# Fitting a minibinder to a charged patch on dUTP diphosphatase

How do you grip a surface where carboxylates sit right beside aromatic rings? Charged groups give up their water reluctantly unless offered a polar partner, while rings favor burial. This site on a Bacillota dUTP diphosphatase mixes the two, mostly in loops and strands, and a 94-residue minibinder has to accommodate both. All structures and binding outcomes here come from computation, and none has been measured.

Target: MLKINFAKVKPSAIIPSKRLEDGAFDVYACFEEDFITFEPHETKLVPTGLASAFSTDYVAILKERGSTGTKGIGQRCGVVDSGYRGEWFVPMTNHNNKRLVIAKESVAQNFEDCIVYPYEKAIAQCMMVEVPKMAIEEISYEDLLKIESERGTGALGSSGK

Starting binder: GVEVKREPLKNGYVKVEIKVNGKKIKLLAKEKSKSKKKITLYIMGIGLFLQNGKMSPPSEAGKEFAKEFKKEFKKLKNPTVEEVTEILIKILKK

Here is the predicted structure of the unmutated complex.
């Protein structure tokens, strides 16, 4: 069974948990401010307070949640290598024409004319994916074309002409 | 006239509603304290906020109000919620 170790880089970080049937685990913001803001179309790195260690047989993949994606809150990037010991960040973009605020419960209900996302709600989810062993080699395109394939040089939807 | 309503909130925040001659503005504020070195402000309706000494751009509709607010606000050395409220009242009377 895969074991993932998490450490808190900041004491208020939330250690993820996962049920057996879940495909992913939730990842939460961790910042000291009472709220952070995104102007329309702005991208910021949102800290999580988490650092990780896990087997080199795996990679961590961060994905958007339905709750963020459906509100025009985009997630960028999301590949976390097994050897990375730094804090996890979630790059987030406000795709709305209104200011977005990620706000702590104590102040969240008092913002007007903003899209408000609760600090206490997960900002991303994460799944662990097996990393195949591989060797990467260069060959000439001429030699590549000699390798048998049904698709050949055809694109998606090609009939094989 | 002038009507001012104050509602204390959690974690040292206060919401202030200000009415002047039918004009209304709301302020969410947290004063400087031992744990928070600078005042936090959000002036609703004009989209202007201040946190950690950084002031946001205002909304389009709030640009002229914000220009006057900034002019008065920068005169304050250690702003209090009361002083900010007085600035907002002054601007609304115009």

Each mutant is built on, and compared with, the best design so far, called the template. Mutations are always in the binder.

## F49Y and N52K

What do an added hydroxyl and a positive charge do?

Prediction: The mutant binds better. In the binder's fifth strand, Phe49 rests against target Phe35, Thr37 and Arg99. Tyr49 keeps the first two contacts and hydrogen-bonds to Thr37. In the following loop, Asn52 only grazes target Glu33, whereas Lys52 forms a salt bridge with it. Either could help, and both enter the template.

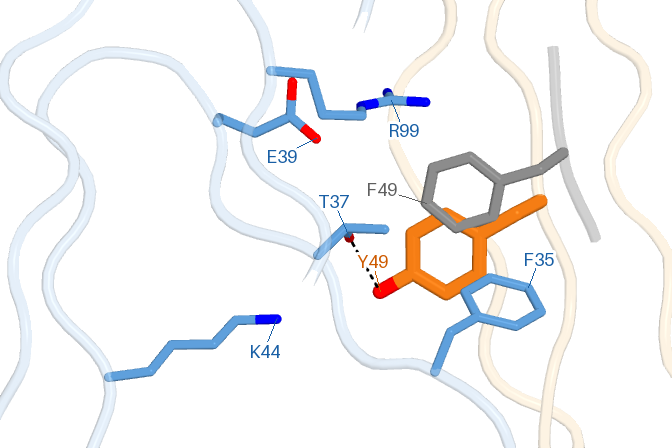
F49Y near target Phe35, Thr37 and Arg99, with the old side chain gray, the new one orange and target residues blue. Dashes in these pictures mark polar contacts in a single prediction; the text follows the consensus of the predictions, so the two can differ.

## L28T, G47Y, Q51R and S56W

What if one side chain shrinks and three grow?

Prediction: Affinity falls sharply, and no reliable pose emerges. In the template, Leu28 lies against target Val107, Asn110 and Phe111, Gly47's backbone bonds to target Arg99, and Gln51 bonds to the target backbone at Asp34 and Phe35. Ser56 hardly reaches the target. Lost packing or crowding could be responsible.

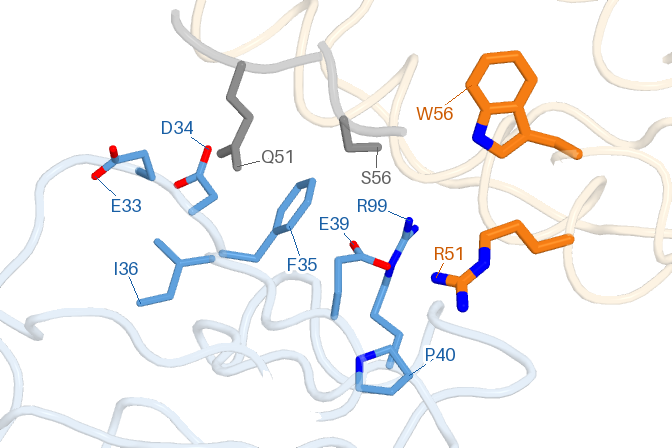
Q51R and S56W, laid onto the template's pose, near target Glu33, Phe35 and Arg99.

## Y49F

What happens when position 49 alone reverts?

Prediction: The modelled interaction gets weaker, and the pose becomes uncertain. Phenylalanine keeps the ring but lacks the hydroxyl that bonds to target Thr37. This suggests that the bond matters and contributes to the first mutant's gain.

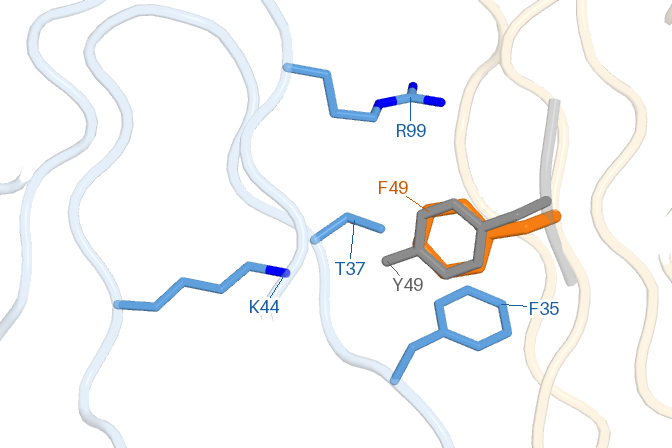
Y49F beside target Phe35, Thr37 and Arg99.

## P57S

Can serine stand in for a loop proline?

Prediction: This mutant binds worse, with no dependable placement. Binder Pro57 packs against target Glu39 while its backbone hydrogen-bonds to target Arg99. Serine offers the same carbonyl, so proline's contribution is probably its packing, its rigidity or both.

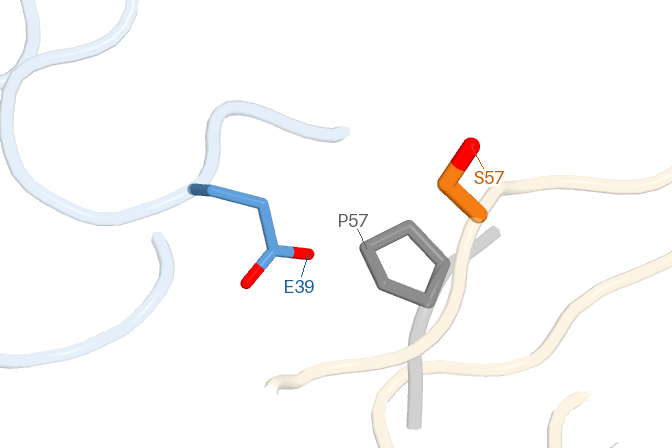
P57S beside target Glu39.

## Y13W, M44N, G47D and S56R

How do a larger ring and three polar replacements fare?

Prediction: The loss is large, and the binder's position is unresolved. In the template, Tyr13 contacts target Asp34 and Val107, and Met44 contacts target Asn110 and Glu112. Asp47 and Arg56 put charges at positions near target Arg99. The four effects cannot be separated.

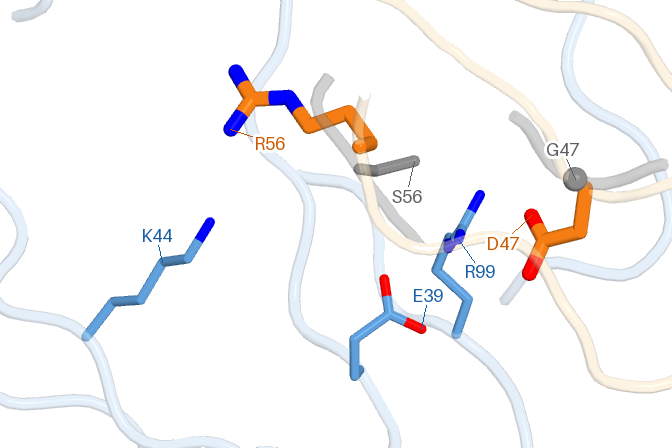
S56R and G47D, placed on the template's pose, near target Glu39, Lys44 and Arg99.

## V14L, L28Y, Y42D and Q51A

What follows from adding a ring at 28 and removing one at 42?

Prediction: Affinity falls, and the model settles on no trustworthy pose. In the fourth strand, binder Tyr42 packs against target Phe35 and Phe111, which a small, charged aspartate would cover poorly. Ala51 gives up glutamine's amide, and Tyr28 adds bulk at an existing contact. Val14 has no steady contact to lose. None is individually implicated.

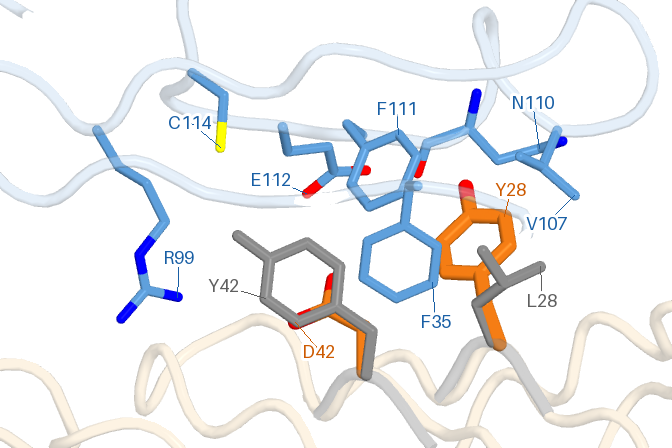
L28Y and Y42D, overlaid on the template's pose, near target Phe35, Val107 and Phe111.

## K30Y

What comes of replacing a third-strand lysine with tyrosine?

Prediction: The modelled interaction gets much stronger. Yet binder Lys30 forms a salt bridge with target Asp34, and Tyr30 makes no steady contact. Lys52's salt bridge and Leu28's contact with target Phe111 also disappear. The contacts do not explain this gain. Tyr30 joins the template.

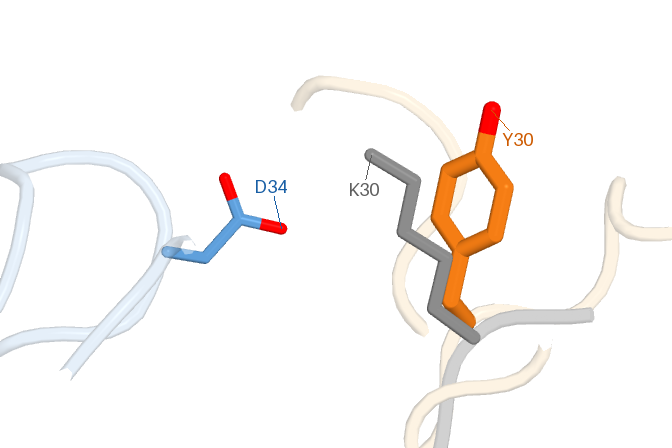
K30Y near target Asp34.

## E17K, T40S, M44E and Y49F

What if two charge changes accompany two trimmed side chains?

Prediction: The effect is strongly negative, leaving no credible pose. Binder Thr40 and Met44 pack against target Phe35 and Phe111 respectively, and their replacements offer less nonpolar surface. Phe49 again lacks the hydroxyl, already a predicted loss on its own. Glu17 makes no steady target contact.

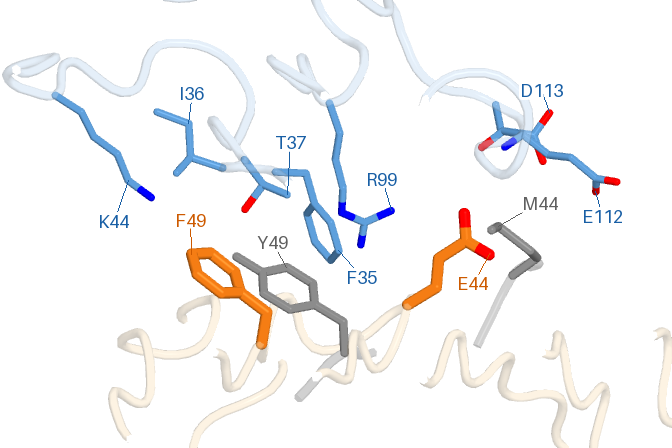
Y49F and M44E near target Phe35, Thr37 and Glu112.

## L9T and K52R

How do threonine at 9 and a different base at 52 compare?

Prediction: The mutant binds much worse. Binder position 9 just brushes target Asn110 either way, while Arg52 packs on target Glu32 in place of Glu33. Elsewhere, Leu28 loses target Val107, Met44 loses Phe111, and Gly47 loses its bond to Arg99. These scattered losses suggest that the binder shifts, though either mutation could be the cause.

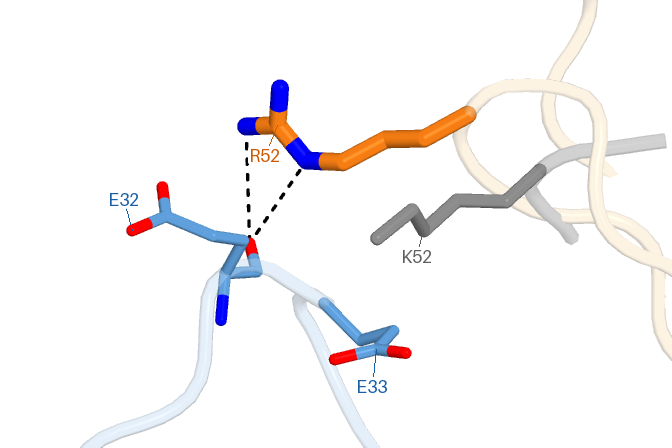
K52R beside target Glu32 and Glu33.

## K36R

Does the same exchange matter in another loop?

Prediction: Affinity is essentially unchanged. Binder Lys36 pairs with target Asp34 in the starting design, but here neither lysine nor arginine keeps steady contact, which fits a neutral result. The template retains lysine.

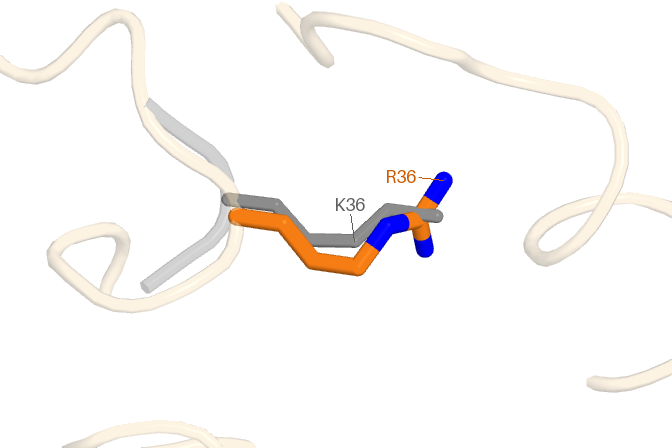
K36R, with no target residue close enough to draw.

## Y49N and Q51K

What do an amide at 49 and an amine at 51 offer?

Prediction: They bring a large loss and an uncertain pose. Asn49 can hydrogen-bond but lacks the ring that now covers target Phe35, Thr37 and Arg99. Lys51 might suit the nearby acids, yet cannot both donate and accept hydrogen bonds as glutamine does. Either could account for the result.

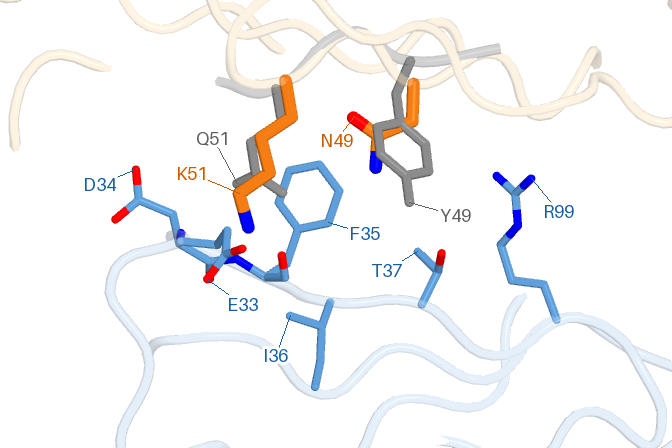
Q51K and Y49N, set onto the template's pose, near target Glu33, Phe35 and Thr37.

## L9Q, N11K, Y42L and Q51L

Can leucines serve beside the target's rings?

Prediction: The modelled interaction gets far weaker, with no convincing placement. Binder Tyr42 now hydrogen-bonds to target Arg99 as well as packing on both phenylalanines. Leucine stays nonpolar but cannot make the side-chain bonds of Tyr42 or Gln51. Leu9 and Asn11 touch the target only lightly, making them less obvious suspects.

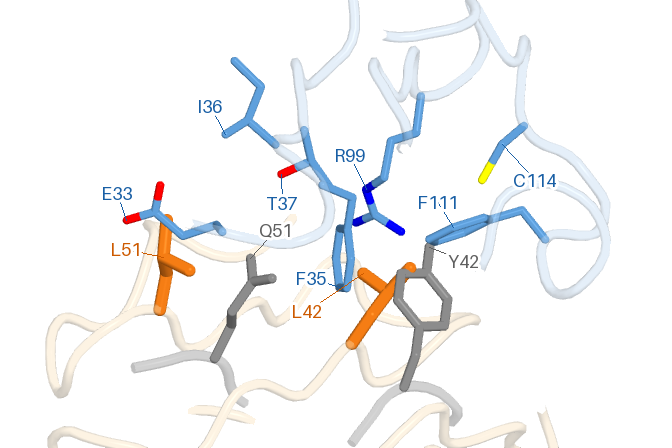
Y42L and Q51L near target Phe35, Arg99 and Phe111.

## Q51E

What does swapping an amide for a similarly shaped acid do?

Prediction: Affinity drops steeply, and the pose is unreliable. Binder Gln51 packs against target Glu33 and Phe35 and bonds to the backbone of Asp34 and Phe35. Glutamate loses the donor group and brings negative charge to an acidic loop. Repulsion may contribute, but loss of the amide is what every replacement tried here shares.

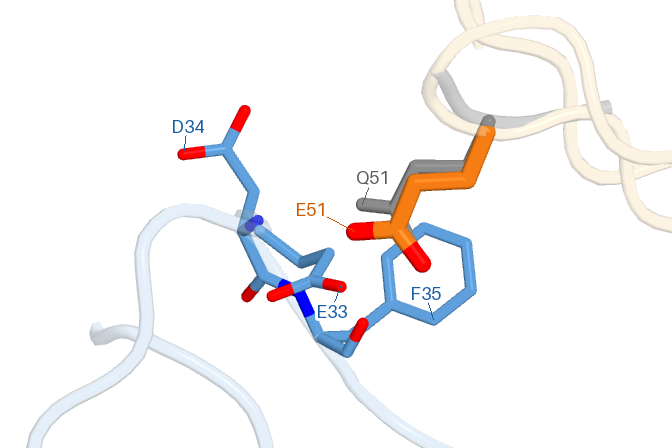
Q51E, superimposed on the template's pose, beside target Glu33, Asp34 and Phe35.

## Y13F, Y30K, K36R and L41F

What happens when several groups near target Asp34 change together?

Prediction: The mutant binds better. Binder Phe13 loses tyrosine's hydrogen bond to Asp34 but keeps packing on Asp34 and Val107. Lys30 regains its salt bridge to Asp34, and Arg36 adds another, plus a bond to the target backbone at Glu32. Position 41 has no steady contact before or after. Leu28 recovers target Phe111, while Thr40 loses Phe35.

Pairing the acid with two bases may help, but K36R alone is neutral and removing Lys30 earlier gives a large predicted gain, so context seems to matter. All four mutations carry forward.

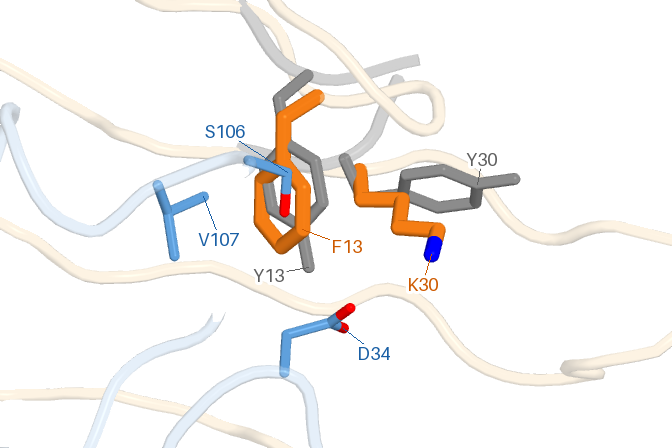
Y13F and Y30K near target Asp34, Ser106 and Val107.

## G47P and Y49H

How does the fifth strand respond to proline and histidine?

Prediction: The effect is heavily negative, and no firm pose is found. Proline restricts the backbone and removes its NH just where binder Gly47 bonds to target Arg99. Histidine's shorter reach may not reproduce Tyr49's packing and bond to target Thr37. Their shares of the loss are unknown.

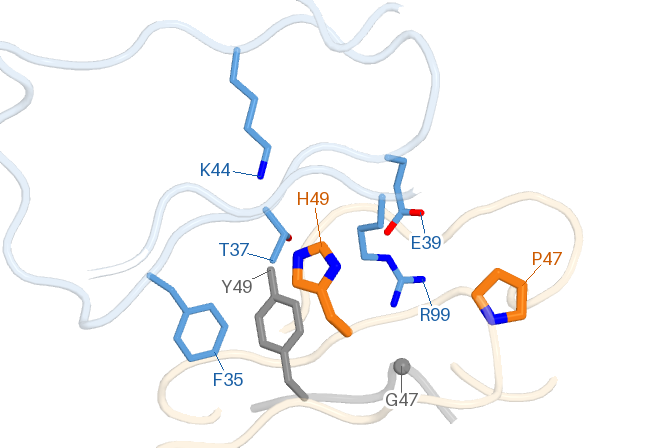
Y49H and G47P near target Phe35, Thr37 and Arg99.

## K10S

What does a first-strand lysine contribute?

Prediction: Binding stays about level. Binder Lys10 forms a salt bridge with target Glu105 and packs on Ser106, whereas Ser10 merely skims Ser106. The bridge may be worth little, as is common for ion pairs exposed to water. Lys10 stays in the template.

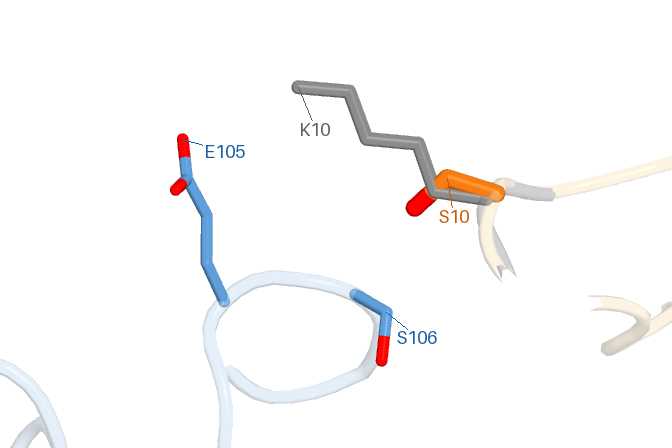
K10S beside target Glu105 and Ser106.

## F13Y and Y42N

What if 13 regains its hydroxyl while 42 becomes an amide?

Prediction: The result is a large loss, without a dependable pose. Tyr13 is present in earlier templates, so suspicion falls on Asn42, which is probably too short to cover target Phe35 and Phe111 and reach Arg99. That remains an inference, since the two change together.

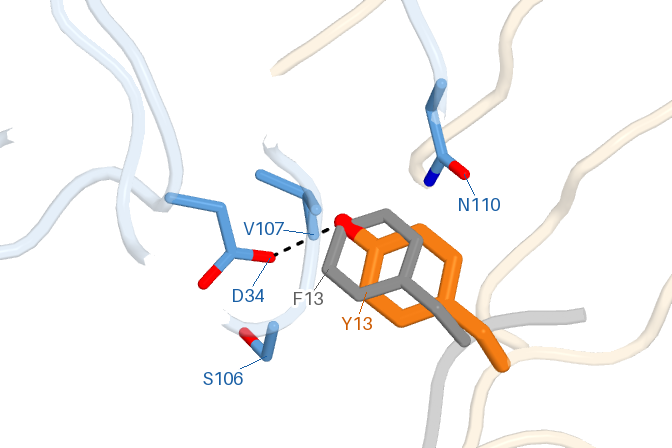
F13Y near target Asp34, Ser106 and Val107.

## The best design and what this target favors

The best design comes from the Y13F, Y30K, K36R and L41F mutant. It differs from the start by Y13F, K36R, L41F, F49Y and N52K, and is predicted to bind far better, with a confidently modelled interface.

Final binder: GVEVKREPLKNGFVKVEIKVNGKKIKLLAKEKSKSRKKITFYIMGIGLYLQKGKMSPPSEAGKEFAKEFKKEFKKLKNPTVEEVTEILIKILKK

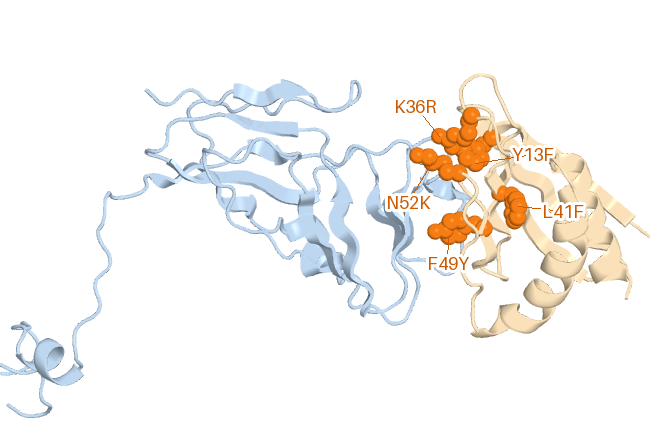
The final complex, with the target pale blue, the binder pale orange and side chains that differ from the start as orange spheres.

The predictions favor a core that combines packing with hydrogen bonding around target Phe35 and Arg99. Single mutations give the clearest support: binder Tyr49 supplies a ring and a hydroxyl for Thr37, Gln51 a neutral amide for the target backbone, and Pro57 a rigid contact with Glu39. Combined mutations suggest keeping Tyr42 across both target phenylalanines, nonpolar Leu28 and Met44 against Phe111, and glycine at 47.

Around target Asp34, the best design uses nonpolar Phe13 with basic Lys30 and Arg36, although salt bridges alone are a poor guide to predicted affinity. The predictions argue against an acid at 51, removing the hydroxyl at 49 and loosening the loop at 57, and more tentatively against giving up the ring at 42 or adding a side chain at 47.